The starting design is a 112-residue nanobody that sits against a helix of its target, a thioesterase family protein from Halieaceae.

Target: MVISPRFYETDAQGHISNVSIVGWFEAARTSLLTRVLADDVSSQVQWMLANVNIDYLAETYFGSDVTIVLDKVTVGNTSLIMDCVMTQEGRECVRGRAVLVNIDPNSRKKQPVSDELRRKIQGLLPEA

Starting nanobody: EVQLVESGGGLVQAGGSLRLSCVASGITIARDTLAWYRQPPGNERDWVATILRDVTTYADSVKGRFTVSRDNAKNTLYLQMNSLEPEDTATYYCWDDKSKIWGQGTLVTVSS

In silico complex, binder last:
Amino acid sequence: MVISPRFYETDAQGHISNVSIVGWFEAARTSLLTRVLADDVSSQVQWMLANVNIDYLAETYFGSDVTIVLDKVTVGNTSLIMDCVMTQEGRECVRGRAVLVNIDPNSRKKQPVSDELRRKIQGLLPEA
Amino acid sequence: EVQLVESGGGLVQAGGSLRLSCVASGITIARDTLAWYRQPPGNERDWVATILRDVTTYADSVKGRFTVSRDNAKNTLYLQMNSLEPEDTATYYCWDDKSKIWGQGTLVTVSS
Repeated sequence: MVISPRFYETDAQGHISNVSIVGWFEAARTSLLTRVLADDVSSQVQWMLANVNIDYLAETYFGSDVTIVLDKVTVGNTSLIMDCVMTQEGRECVRGRAVLVNIDPNSRKKQPVSDELRRKIQGLLPEA
Repeated sequence: EVQLVESGGGLVQAGGSLRLSCVASGITIARDTLAWYRQPPGNERDWVATILRDVTTYADSVKGRFTVSRDNAKNTLYLQMNSLEPEDTATYYCWDDKSKIWGQGTLVTVSS
């Protein structure tokens, strides 16, 4: 996912704001997960964010595009961990890790990630 | 009563353009994650595009030809389809992730 930062999204020194970065990681995760909704299995799932961790590794600046990609995905029994990386000009600037819980939208309880959904989520990673 | 209603589908020649609309009623879709999907005849439903706030993403097969947008004042999601190909023939559905509802679909037929 490629994003062109706006000057409005920068601090007084021209660095990208932390709030904007958190929002961009949310958009990346949401877009990736909507791709797996192409069948009926995914429509029976609601992902609930349980935790997010953002590591700021280098400064990010206005004037150059950023790219967010899925680096790693770990599928547990009822949970999903998504590790995304943001780069600018070929440099790794931010890492975001999110823990999502699989909720049945009807019962509102945790539910196991089905084998089919697990396979589709693993398919979001690029081949080696 | 909550519903999404797609419109704007029809028969079009290859290379032509169409604009699809998805109007929401009974809910406000401003700031929701919205998506377009399509189901070709006899096939599974495929993801086409997603919009979240100002960020859009597209399936590789439509990138550069299709544009998703929204008009919050009209409570409407749009899909502009340019350079249509016969392979784009499908029933197109809109989806609101927050409410977990589908539209009823609008048929697009692209003839050679």

Numbering is sequential along each chain, not an antibody scheme. CDR2 supplies much of the interface, touching the helix from G23 to S31 and reaching the target's M1 and R6. Framework residues Y37 and W47 cover the helix's end and the following loop, helped by CDR3. All structures here are computed, so every binding effect is a prediction, not a measurement.

## Trial 1

T50→N changes a CDR2 threonine that only grazes the target's S31 and T34. Once it is made, the predicted interaction is undermined. No reliable pose emerges, and such light contacts don't explain the loss.

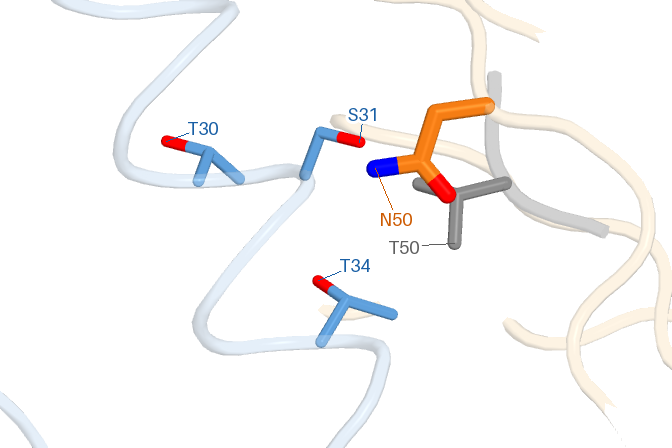
T50→N near target T30, S31 and T34, with the old side chain gray, the new one orange and target residues blue. Only one of the repeated predictions is pictured each time, with dashes for its possible hydrogen bonds; only those that persist from model to model count as bonds in the text.

## Trial 2

V55→T and T57→Y change two CDR2 residues resting on the target's M1, with V55 also against A27 and T57 against S31. The pair probably makes a worse binder, and its placement is uncertain. Added polarity at 55 or bulk at 57 could be responsible.

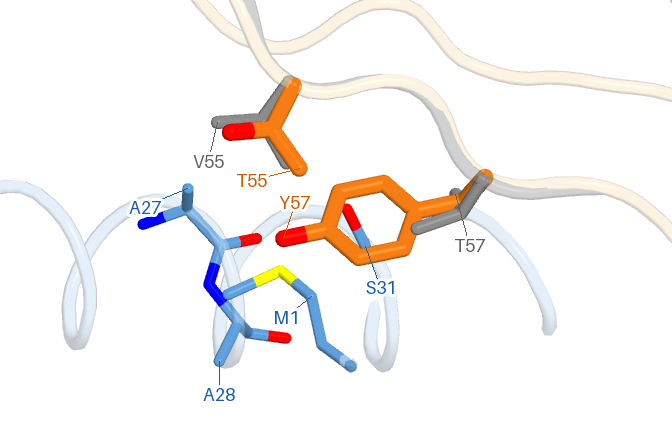
V55→T and T57→Y laid onto the earlier pose, with target M1, A27, A28 and S31.

## Trial 3

T57→S removes a methyl group beside the target's M1 and S31, while D97→L replaces a CDR3 residue with no steady contact. Together they leave predicted binding about equally good. S57 now only brushes its partners, L97 skims the target's T30 and L37, and the binder's W95 gains packing on T34 and A38. Small gains and losses may cancel. The starting design stays.

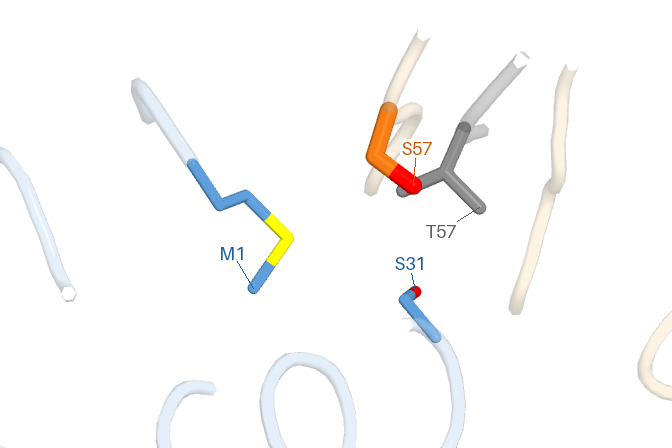
T57→S beside target M1 and S31.

## Trial 4

R53→Y comes with V55→M. R53 forms a salt bridge with the target's E26 and hydrogen bonds to its G23 backbone, while V55 touches M1 and A27. Placed in the starting design, the pair shifts predicted binding unfavorably. There is no dependable pose, but tyrosine cannot replace the positive charge, which is one plausible cause.

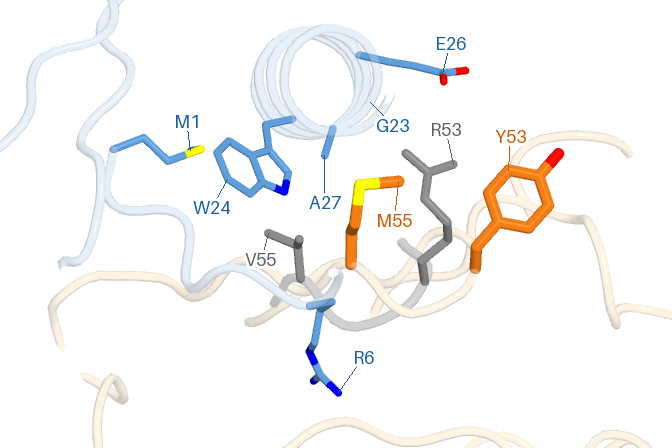
R53→Y and V55→M among target M1, R6, G23, W24, E26 and A27.

## Trial 5

L52→I reshapes a side chain lying on the target's E26 and A27, and R53→M removes the charge paired with E26. Predicted binding strength seems lower than for the starting design. The binder has no settled position. The missing salt bridge is again a suspect, though the isoleucine may contribute.

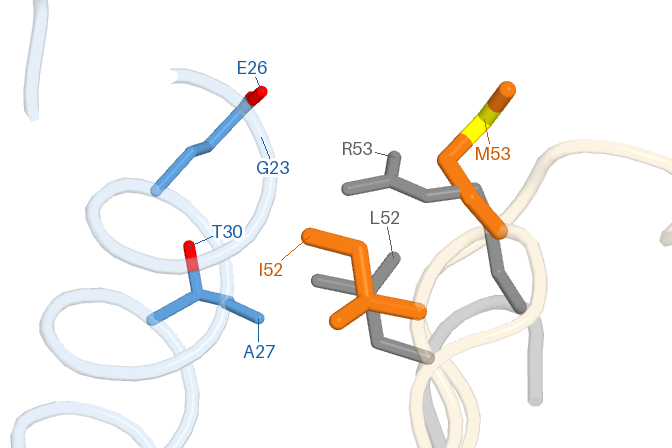
L52→I and R53→M near target G23, E26, A27 and T30.

## Trial 6

T33→N changes a CDR1 residue that leans on the target's T30. With it, the modelled interaction is strengthened. N33 keeps that contact and adds a hydrogen bond to the target's T34, probably because its amide reaches farther than threonine's hydroxyl. This becomes the best design so far.

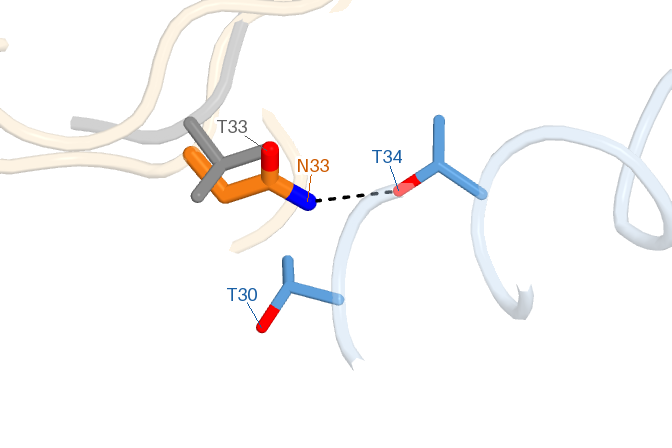
T33→N beside target T30 and T34.

## Trial 7

L52→S shrinks a residue now covering the target's E26, A27 and T30, and D54→W replaces the salt-bridge partner of its R6. The prediction is a much worse binder, with no trustworthy pose. Giving up nonpolar packing and a charge pair together could account for that, but their shares are unknown.

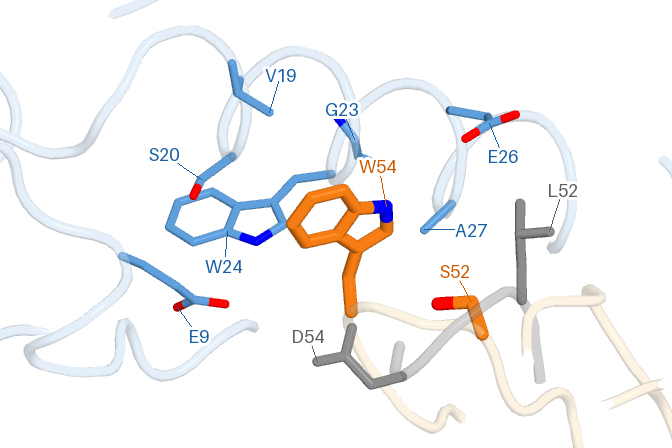
L52→S and D54→W near target E9, G23, W24, E26 and A27.

## Trial 8

V55→L lengthens a side chain touching the target's A27. T57→A trims one that contacts M1 and S31 and, in this design, hydrogen bonds to S31. The changes leave a far weaker predicted binder that cannot be placed reliably. Serine was tolerated at 57 earlier, so the lost hydroxyl may matter, although leucine could also fit poorly.

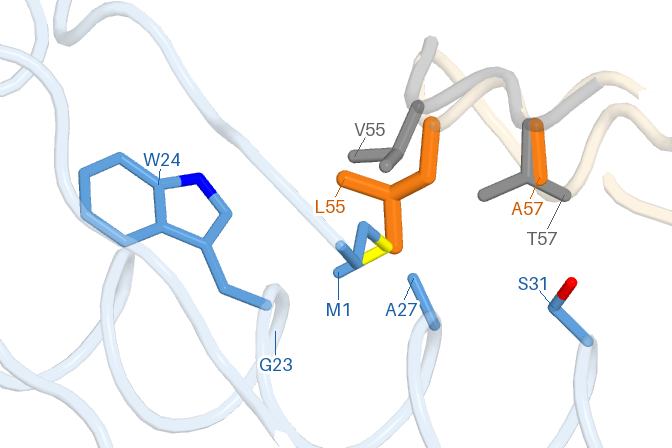
V55→L and T57→A laid onto the earlier pose, with target M1, W24, A27 and S31.

## Trial 9

W95→H changes a CDR3 tryptophan with no steady target contact in the best design so far. It shifts computed binding sharply for the worse and leaves the pose unresolved. The contacts don't explain this. The large ring might help support the binder's own surface.

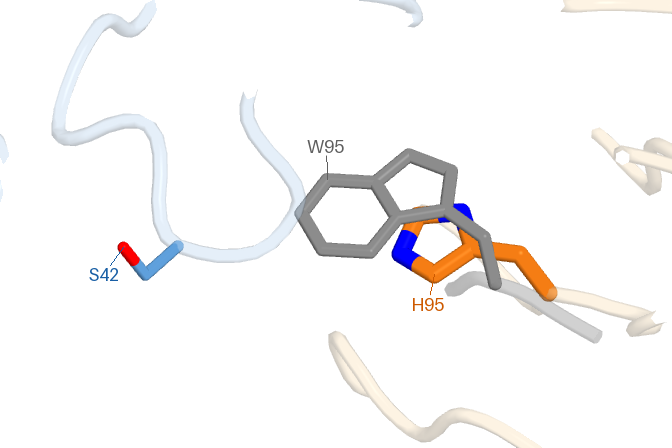
W95→H with target S42.

## Trial 10

L52→Q puts a polar group where leucine meets the target's E26, A27 and T30, and R53→L removes the salt bridge to E26. Predicted binding looks far weaker than for the best design so far. No convincing complex results, and either the lost charge or the less hydrophobic contact could be why.

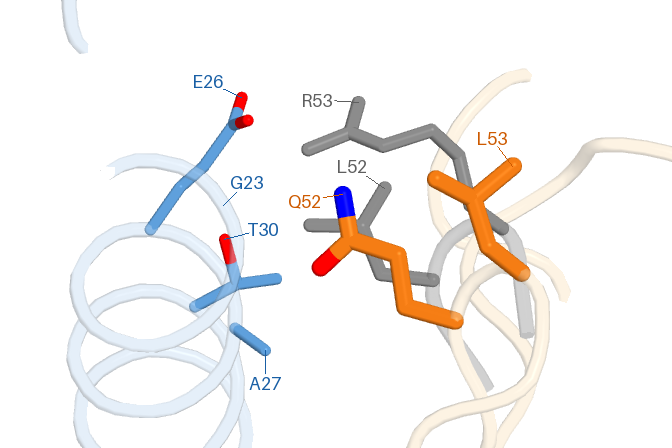
L52→Q and R53→L near target G23, E26, A27 and T30.

## Trial 11

R53→A cuts back the partner of the target's E26, while W95→T replaces the tryptophan that lacks a steady contact. Once both are made, the predicted interaction is severely undermined and the pose is uncertain. Both positions have featured in earlier losses, so neither can take the blame alone.

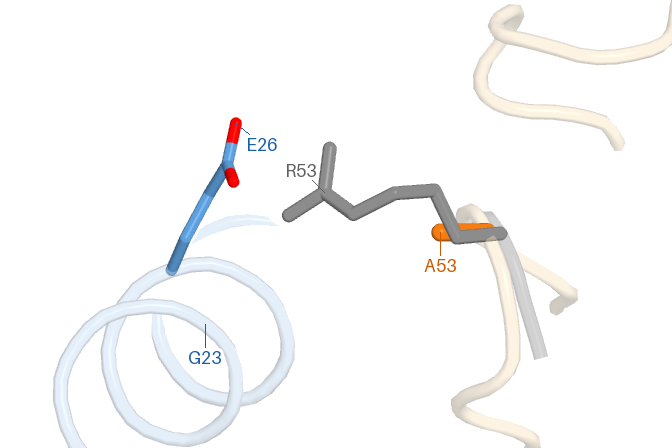
R53→A laid onto the earlier pose, with target G23 and E26.

## Trial 12

N33→S shortens the residue that touches the target's T30 and hydrogen bonds to T34. This is probably a much worse binder, and no clear pose is found. Serine may be too short to maintain those contacts, which fits asparagine also outperforming threonine.

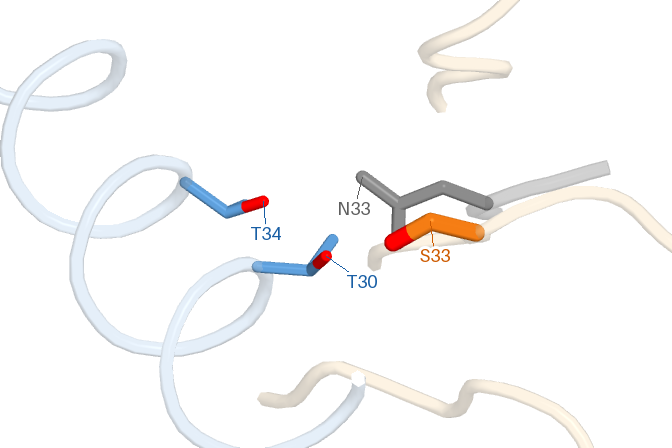
N33→S beside target T30 and T34.

## Trial 13

W95→Q swaps the tryptophan, still without a steady target partner, for a flexible amide. It leaves the binder far weaker in the prediction, with no reliable placement. As with histidine, an indirect structural effect is possible, but the contacts offer no explanation.

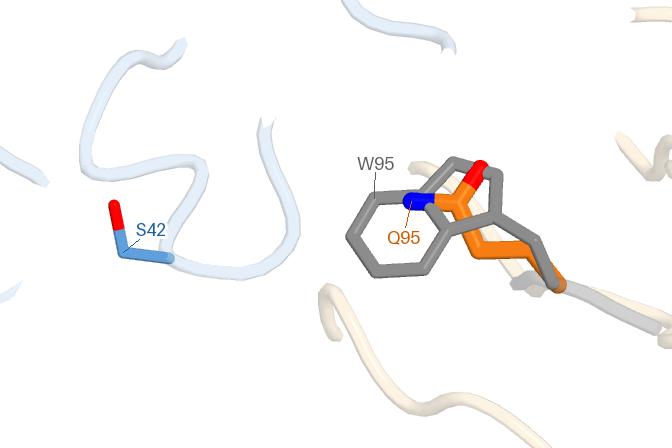
W95→Q with target S42.

## Trial 14

L52→V shortens the side chain on the target's E26, A27 and T30. K100→Q neutralizes a CDR3 residue that hydrogen bonds to the target's V45 backbone. Placed in the best design so far, they shift predicted binding very favorably, and both are kept.

V52 rests on A27 and T30, while Q100 only brushes the target's Q44, V45, Q46 and P105. The binder's W47 gains packing on T34, and T50 forms a hydrogen bond to T34 as N33 loses its own. The binder's E44 also approaches the like-charged target D39. A compact valine may let the helix seat better, but the two changes aren't tested separately.

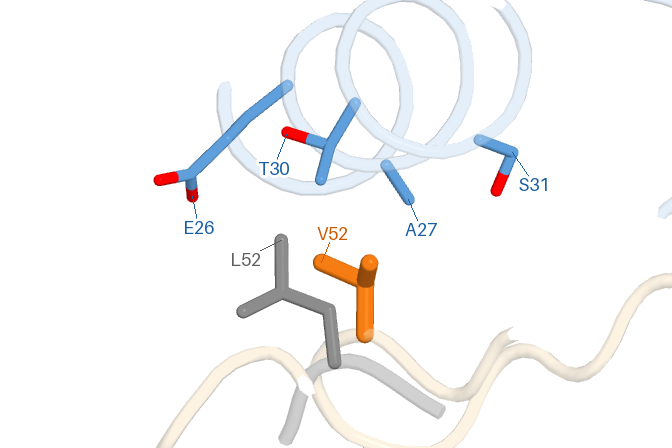
L52→V against target E26, A27, T30 and S31.

## Trial 15

T50→V replaces a residue now packed against the target's S31 and T34 and hydrogen bonded to T34. D97→V changes one that just grazes the target's T30 and Q46. Binding strength is predicted to be far lower than for the best design so far, with no firm pose. Valine has threonine's shape without its hydroxyl, so the lost hydrogen bond is a likely cause, though V97 may contribute.

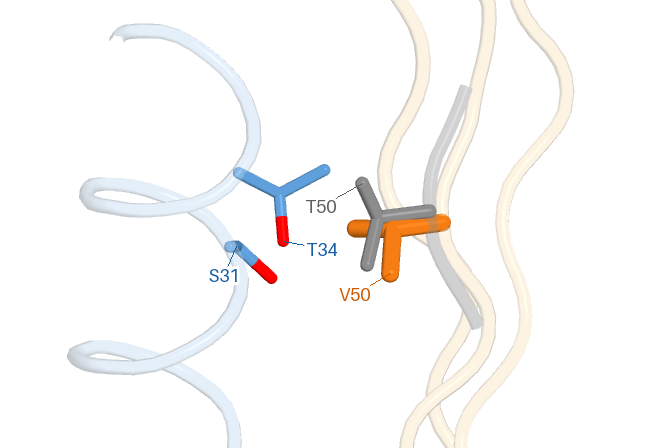
T50→V beside target S31 and T34.

## Trial 16

V55→Y enlarges a residue touching the target's M1 and A27, and W95→R replaces a ring that now lies on its T34 and L37. Once they are made, the predicted interaction is strengthened, and both are kept.

Y55 hydrogen bonds to the target's R6, E9 and W24 and packs against R6, W24 and A27, while R95 only skims L37. The binder's R53 and Q100 gain hydrogen bonds to the G23 and V45 backbones respectively, and W47 loses its T34 contact. Tyrosine's ring and distant hydroxyl plausibly offer what threonine, methionine and leucine could not, though its effect isn't isolated from R95's.

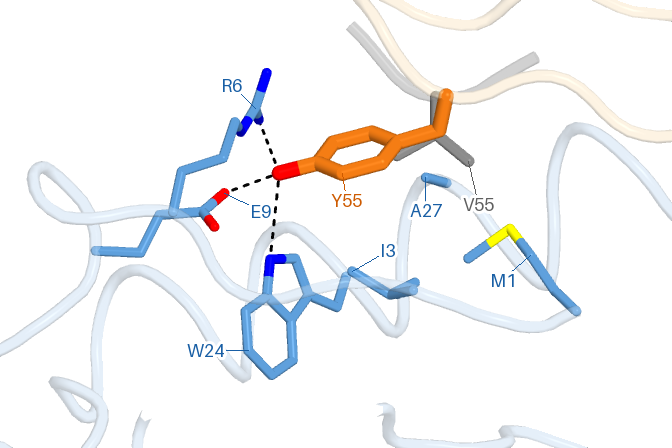
V55→Y among target M1, I3, R6, E9, W24 and A27.

## The final design

The best design overall carries T33→N, L52→V, V55→Y, W95→R and K100→Q. It is predicted to bind far better than the start, with moderate confidence in the modelled interface.

Final nanobody: EVQLVESGGGLVQAGGSLRLSCVASGITIARDNLAWYRQPPGNERDWVATIVRDYTTYADSVKGRFTVSRDNAKNTLYLQMNSLEPEDTATYYCRDDKSQIWGQGTLVTVSS

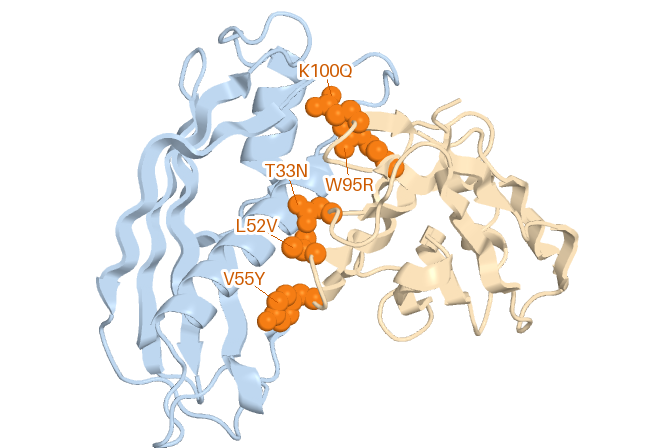
The final complex, with the target pale blue, the binder pale orange and the changed side chains as orange spheres.

## What this target wants

The predictions favor a CDR2 that matches the helix and its charged surroundings. That means R53 opposite the target's E26, D54 opposite R6, a compact hydrophobic V52 over A27 and T30, and Y55 reaching R6, E9 and W24. Small hydroxyl-bearing residues suit binder positions 50 and 57, with threonine at both lining the target's T34, S31 and M1. Asparagine is favored at 33, against T30.

Farther along, the binder's Y37, W47 and W102 provide aromatic packing on the target's T34, R35 and L37. Binder Q100 hydrogen bonds to the V45 backbone, and the backbone of binder R45 to target D39. The framework positions are untested.

The predictions argue against removing either salt bridge, making 52 polar, or putting alanine or tyrosine at 57, although all of that evidence comes from paired changes. They also disfavor replacing T50 or shortening N33. Treat 95 cautiously: histidine and glutamine are costly even where tryptophan has no steady contact, and arginine is supported only alongside Y55.